An antibody Fv against an Escherichia helix-turn-helix protein

The starting design was an antibody Fv that sat with loops from both its heavy chain (HC) and light chain (LC) against a helix-turn-helix domain-containing protein from Escherichia. All structures were computed, and every verdict on binding came from a prediction about the interface rather than a measurement.

Target: LNLLSIHSESLIKKKLLLENTSFSKLLLDTRMAFAIKLLKQNRPLKQVSKSCGFSSISYFVCLFRQYYNCTPCEYVKHQLSSGK

Starting design: VH: DVQLQESGPSLVKPSQTLSLTCSVTGDSITYKYGSWIRKFPGNRLEYMGYVDDGGDTYYNPSLKSRISITRDTSKNQYYLDLNSVTTEDTATYYCANVQDLYWGQGTLVTVSA VL: DIVLTQSPATLSVTPGNSVSLSCRASQSVGNVLHWYQQKSHESPRLLIKFASMLDSGIPSRFSGSGSGTDFTLSINSVETEDFGMYFCQQDETDLHTFGGGTKLEIK

In silico complex, binder last:
């Protein structure tokens, strides 16, 4: 039995622990996809944030930026400048 | 590169209206919330309120009968009006961006007869 | 109102030593808690956002931890430029609130 086989069982247990947090990732993915949908409908940012389940606008902007590498404001500006 | 700069009178008499302007450079305020915070002598900070990207406002309940926060997106500016000031309104006033947590340099306003 | 209580009010430290500053919220703010430094006659400088995210350009000797109601700002090996006031802020709610501050001063 090689060392990778033993670490594979330990890695499987660590992967299951990480997958217990995968609900948070799925929730984030869903919220961020919904945010884009609402931004494309030209909704005010306060309404977008609230509809996605965020009470803090700064936190929403932080997560959006981490997720998309741009702020919601930058996203909307880019949309308008591209003639969308 | 974003800068917020407060401007207005440094001395206001009791019972008058304190009016301040926040000029924003380096980014557009169209999709941003603008807010006002003040620091009293003794270093206590008080959040005064904000105006959101739709032009709607939230005011600190302790101030809501006296405060007005507005904006002009064409000038890229926020405004604070605080009515019926007293010496207890002496403070350094800051404007700030809510989403990105940027603060202006602050302007000291003294309320004195 | 969510009350933020900072302790200690004053912390005297010799440069080179490490310190921790406390901020406690009267109810949960999740991780929506920020730390600022303010030196005399300057505007507040953001250090840590969302409990533990170091802001751009802030030295790595600063760190933040905690969630919910109990938060800590740590400064590893304090330098002479670190003396000044430190504030926490929550913006989980529309009425943002601030702690009363901790003064970090030279011993």
């Amino acid at each position: 039995l090689n060392l990778l086989s033993i670490h594979s069982e330990s890695l499987i247990k660590k992967k299951l622990l990480l997958e217990n947090t995968s609900f948070s990732k799925l929730l984030l993915d869903t919220r961020m996809a919904f945010a884009i949908k609402l931004l494309k409908q030209n909704r005010p940012l306060k309404q977008v944030s609230k509809s996605c389940g965020f009470s803090s606008i700064s936190y929403f902007v932080c997560l959006f930026r981490q997720y998309y590498n741009c702020t919601p404001c930058e996203y909307v500006k880019h949309q308008l400048s591209s003639g969308k | 590169d974003v800068q917020l700069q407060e401007s207005g009178p440094s001395l206001v008499k009791p019972s008058q209206t304190l009016s301040l302007t926040c000029s924003v450079t380096g980014d557009s305020i169209t999709y941003k919330y603008g807010s006002w915070i003040r620091k009293f002598p003794g270093n206590r900070l008080e959040y005064m309120g904000y105006v959101d990207d739709g032009g709607d406002t939230y005011y600190n309940p302790s101030l809501k009968s006296r405060i007005s926060i507005t904006r002009d997106t064409s000038k890229n500016q926020y405004y604070l009006d605080l009515n019926s000031v007293t010496t207890e309104d002496t403070a350094t006033y800051y404007c700030a961006n809510v989403q990105d947590l940027y603060w202006g340099q602050g302007t000291l306003v003294t309320v004195s007869a | 109102d969510i009350v933020l209580t900072q302790s200690p009010a004053t912390l005297s430290v010799t440069p080179g030593n490490s310190v921790s500053l406390s901020c406690r919220a009267s109810q949960s703010v999740g991780n929506v808690l920020h730390w600022y430094q303010q030196k005399s006659h300057e505007s507040p400088r953001l250090l840590i956002k969302f409990a533990s995210m170091l802001d751009s350009g802030i030295p790595s000797r600063f760190s933040g931890s905690g969630s919910g109601t109990d938060f800590t700002l740590s400064i590893n090996s304090v330098e002479t430029e670190d003396f000044g006031m430190y504030f926490c802020q929550q913006d989980e709610t529309d009425l943002h609130t601030f702690g009363g501050g901790t003064k970090l001063e030279i011993k």

Numbering runs sequentially along each chain, and residues without HC or LC are the target's. HC Y33, Y50, D52 and D53 gathered around K46, HC Y31 lay on C73 and V76, and HC D27 formed a salt bridge with K77. The third HC loop met I57 and V61, while the LC covered S55, S56, S58, Y59 and C62.

The first mutant, HC Y31V+D53I+D100Q with LC E92D, ranked far lower than the start. It could not be placed reliably on the target. Isoleucine lacks the polar groups to reproduce HC D53's hydrogen bonds to the L45 and K46 backbone, though the other substitutions may have contributed.

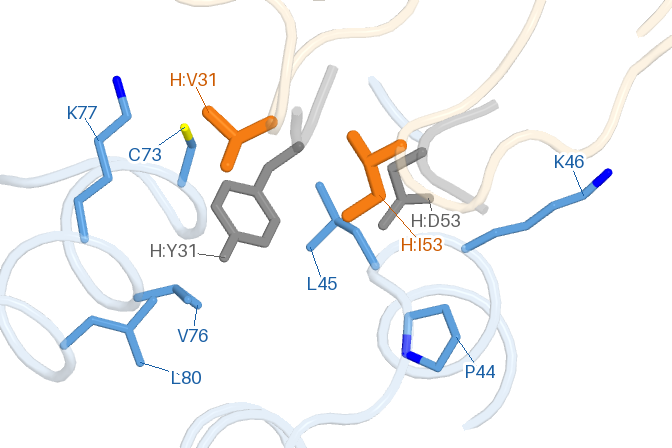
HC Y31V+D53I, overlaid on the earlier pose near L45, K46, C73 and V76, with old side chains gray, new ones orange and target residues blue. Each close-up shows one of several predicted models, with close polar atoms joined by dashes; the description keeps to bonds found in a majority of the models.

HC D27F+Y33A+D52W with LC F50Y was predicted to be severely damaging, and its position was uncertain. It removed the acids paired with K77 and K46 along with the ring against K46 and I57, so no single cause stood out.

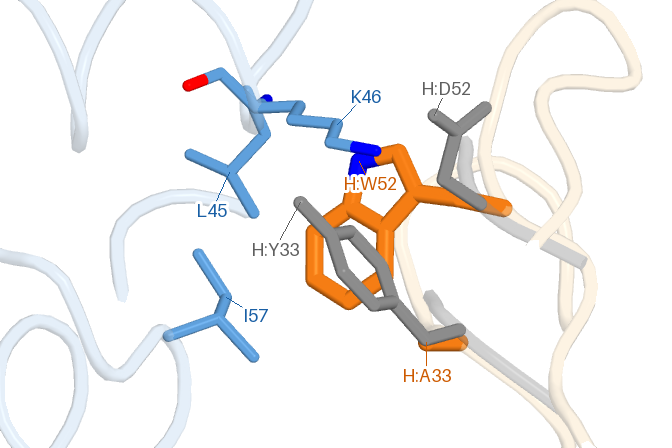
HC D52W+Y33A, overlaid on the earlier pose beside K46 and I57.

With HC D53L alone, computed binding went down steeply and no dependable pose remained. Aspartate had touched P44 and L45 and hydrogen-bonded to the L45 and K46 backbone. Leucine is similar in shape but nonpolar, suggesting that those bonds anchored the complex.

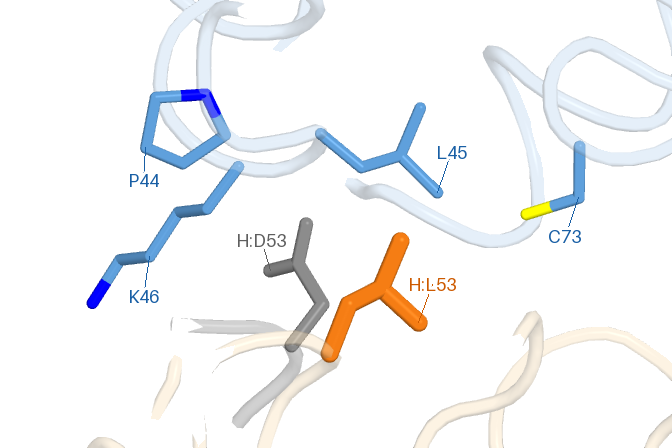
HC D53L beside P44, L45 and K46.

HC Y31T underperformed in silico. Threonine kept C73 but lost V76, probably being too short to cover this nonpolar patch. The HC D27 salt bridge and the HC K32 contact with C73 also disappeared, although LC D91 gained a hydrogen bond to S56.

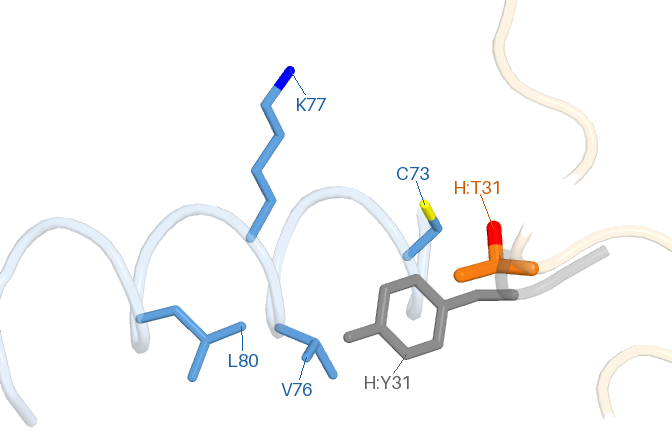
HC Y31T near C73 and V76.

HC Y33T with LC V32F+H34K+F50L was predicted to be very harmful, leaving the docking unresolved. Losing the rings against K46 and I57 and against S58, Y59 and C62 may have mattered, as may the extra bulk beside S56 and Y59.

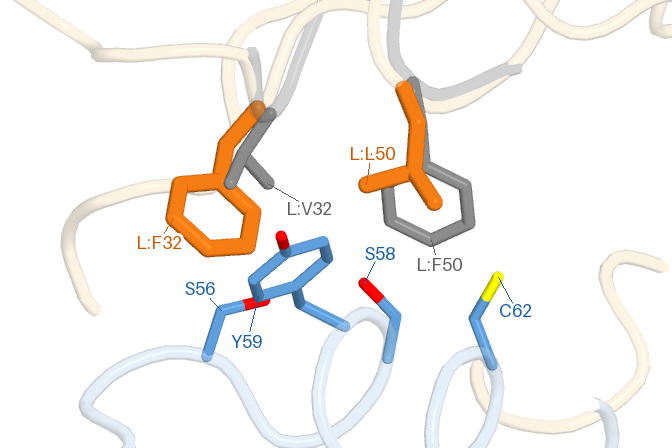
LC F50L+V32F, overlaid on the earlier pose near S56, S58, Y59 and C62.

HC S28N+D52T+D53S with LC F50V ranked far lower and had no trustworthy placement. It gave up two acids near K46 and shrank the side chain covering Y59 and C62, and these effects could not be separated.

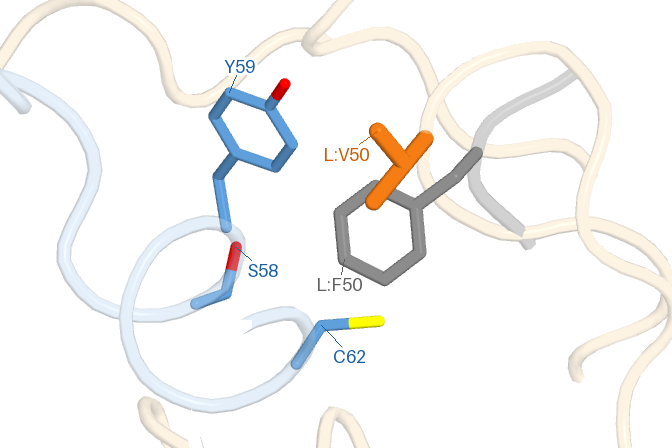
LC F50V beside S58, Y59 and C62.

Computed binding fell sharply for HC K32G+V98I+Q99P with LC T93S, whose pose was also uncertain. The original HC residues had touched C73, I57 and V61. Glycine and proline may have disturbed the loop shapes as well as those contacts.

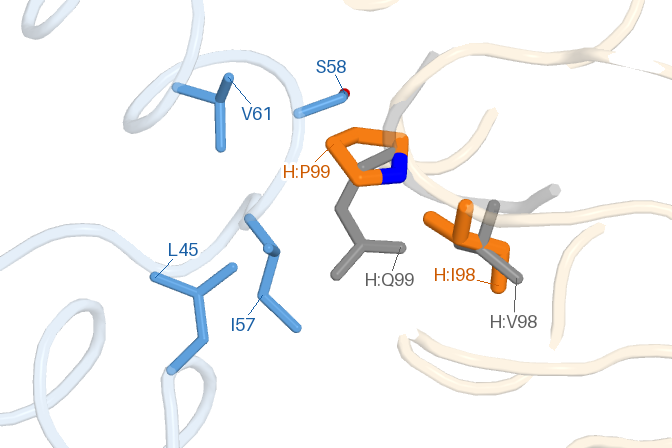
HC Q99P+V98I near I57 and V61.

HC Y31L was predicted to be advantageous and became the running best. Leucine met C73 and V76 just as tyrosine had, so the contacts alone did not explain the gain. A compact aliphatic side chain may have fitted this patch better than a ring.

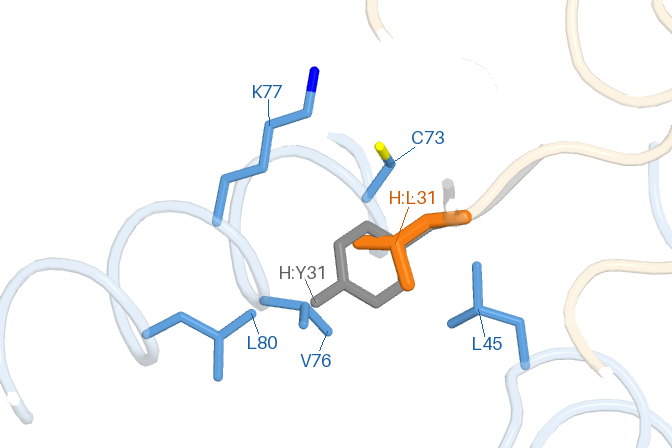
HC Y31L near C73 and V76.

HC S28D ranked about level with the running best and was not kept. Serine had made no lasting contact and aspartate only grazed K77, apparently adding little beside the existing HC D27 salt bridge.

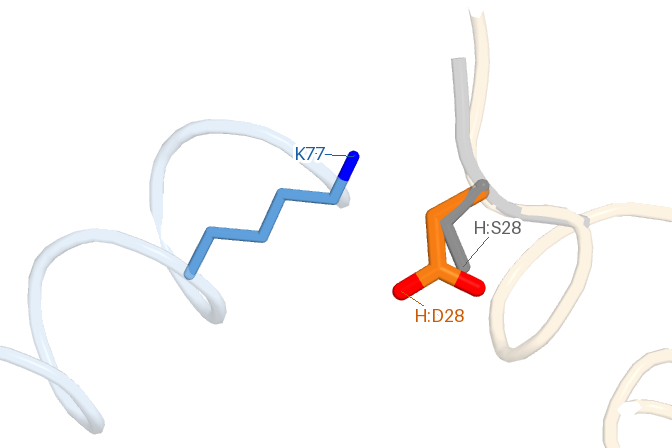
HC S28D near K77.

HC D27F+Y50D+D52L+D53I underperformed badly in silico, with no reliable pose. It replaced the polar partners of K46 and K77 together, including the aspartate whose replacement alone had been so costly.

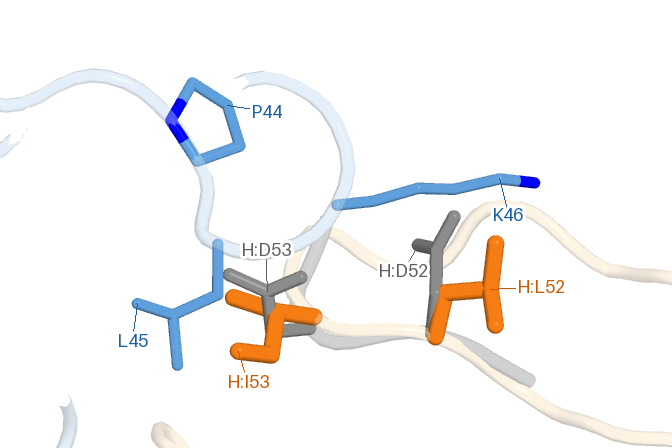
HC D53I+D52L, overlaid on the earlier pose beside P44, L45 and K46.

For HC D27E+Y33D with LC V32S+M53H, computed binding went far down and the placement became doubtful. Side chains that had rested on I57, Y59 and C62 all became more polar, which plausibly weakened the nonpolar packing.

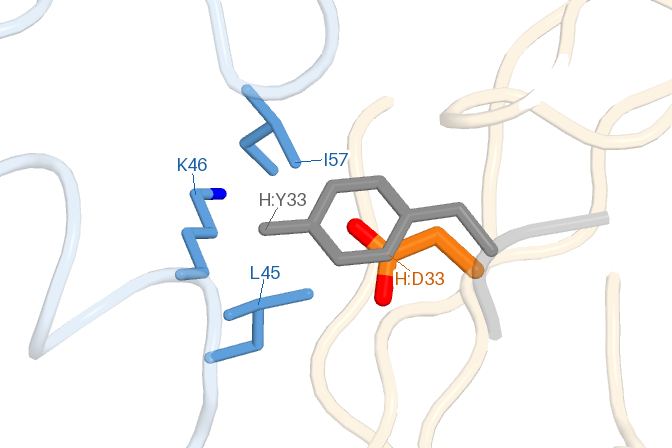
HC Y33D beside K46 and I57.

LC E92Q was predicted to be tolerated, with essentially no change, and was not carried forward. Glutamine preserved the hydrogen bonding to S55, including that through its own backbone, so the negative charge appeared unnecessary.

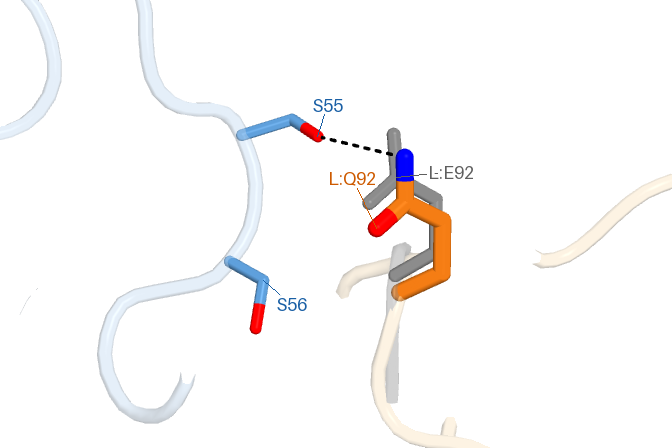
LC E92Q beside S55 and S56.

HC Y33W outperformed the running best in silico and replaced it. Tryptophan lay against K46 and I57, as tyrosine had. Its broader ring probably covered more of the isoleucine and of the lysine's hydrocarbon stem.

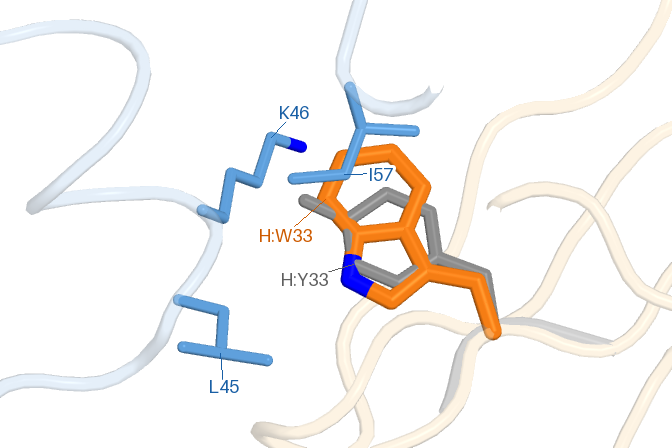
HC Y33W beside K46 and I57.

HC L31F ranked lower. Phenylalanine reached beyond C73 and V76 to K77 and L80, but HC D52 lost its packing against K46, and HC D53 lost its hydrogen bond to that residue's backbone. The ring may have gained peripheral contact by shifting the Fv away from more valuable interactions.

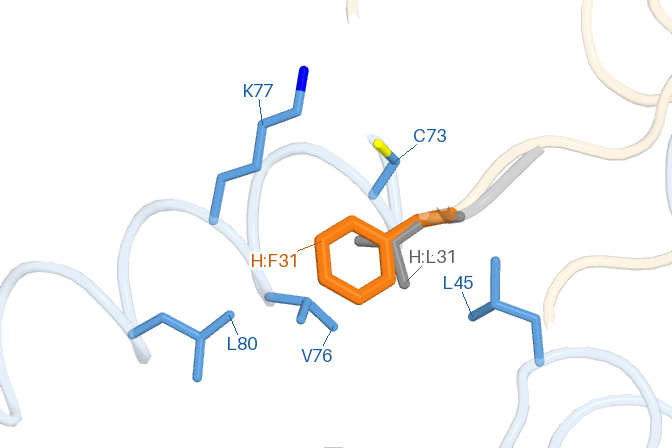
HC L31F among C73, V76, K77 and L80.

LC D91Y was predicted to be highly damaging and could not be positioned with confidence. Aspartate had hydrogen-bonded to S58 and, through its backbone, to S56. A bulky ring probably could not fit this small polar site while preserving those bonds.

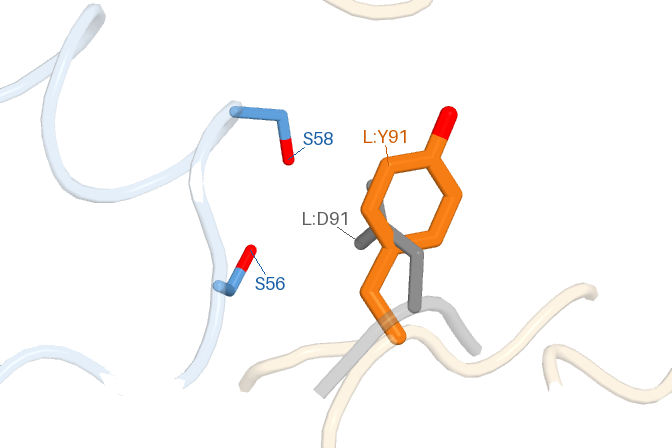
LC D91Y, overlaid on the earlier pose beside S56 and S58.

HC D52A+G54D+V98T with LC N31V was predicted to be helpful and became the running best. HC A52 still touched K46, while the salt bridge passed to the unchanged HC D56. HC D54 added contact with P44 and K46, HC T98 only brushed I57 and S58, and LC V31 stayed against Y59. No substitution could be credited alone, but K46 apparently could take its acidic partner from another position.

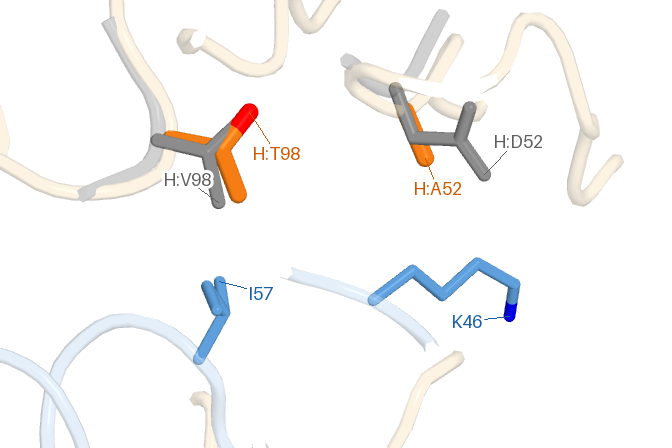
HC V98T+D52A near K46 and I57.

HC L31F+W33E+D53W+D100E ranked far below the running best and yielded no credible pose. It set a charge beside I57, removed the aspartate bonded to the target backbone and reintroduced the phenylalanine, and any of these could have contributed.

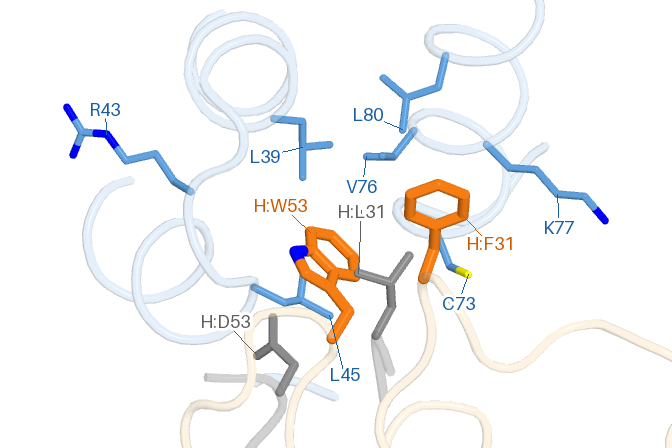
HC L31F+D53W near L45, C73 and V76.

With HC L31S, computed binding went down. Serine made only glancing contact with L45 and C73 and none with V76, and the HC Y50 hydrogen bond to K46 was lost. Like threonine, it seemed too small and polar for the patch.

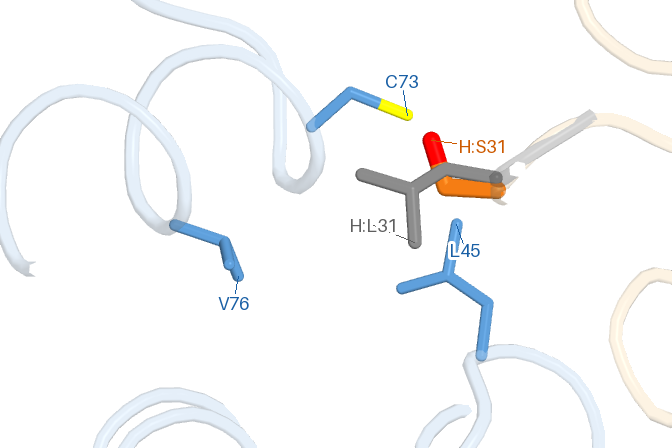
HC L31S near L45, C73 and V76.

The best design overall carried HC Y31L+Y33W+D52A+G54D+V98T with LC N31V. It ranked far higher than the start, and its interface was predicted with confidence.

Final design: VH: DVQLQESGPSLVKPSQTLSLTCSVTGDSITLKWGSWIRKFPGNRLEYMGYVADDGDTYYNPSLKSRISITRDTSKNQYYLDLNSVTTEDTATYYCANTQDLYWGQGTLVTVSA VL: DIVLTQSPATLSVTPGNSVSLSCRASQSVGVVLHWYQQKSHESPRLLIKFASMLDSGIPSRFSGSGSGTDFTLSINSVETEDFGMYFCQQDETDLHTFGGGTKLEIK

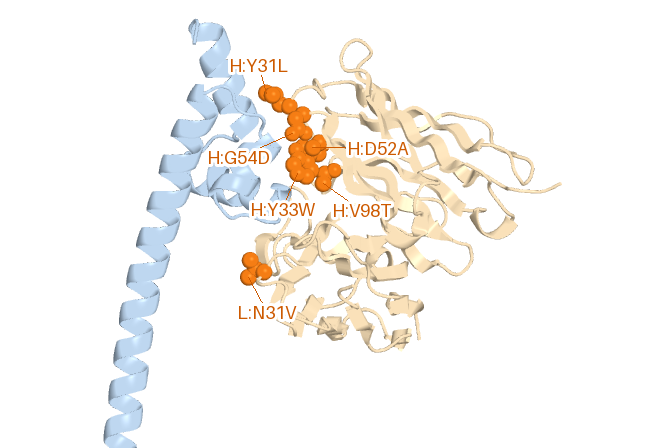
The final complex, with the target pale blue, the binder pale orange and side chains differing from the start as orange spheres.

The predictions favored a binder built around K46, with aspartate at HC 53 bonding to the L45 and K46 backbone, tryptophan at HC 33 spanning K46 and I57, and a nearby acid, finally HC D56, pairing with the lysine. At C73 and V76 they favored a medium aliphatic side chain, with leucine at HC 31 ranking above both aromatic and small polar residues. The serine-rich stretch suited aspartate at LC 91 and a hydrogen-bonding side chain, charged or neutral, at LC 92. HC D27 against K77 and LC F50 against Y59 and C62 persisted, though neither was tested alone. The clearest things to avoid, by these predictions, were a nonpolar residue at HC 53, a bulky ring at LC 91, and extra peripheral contact gained at the expense of the interactions around K46.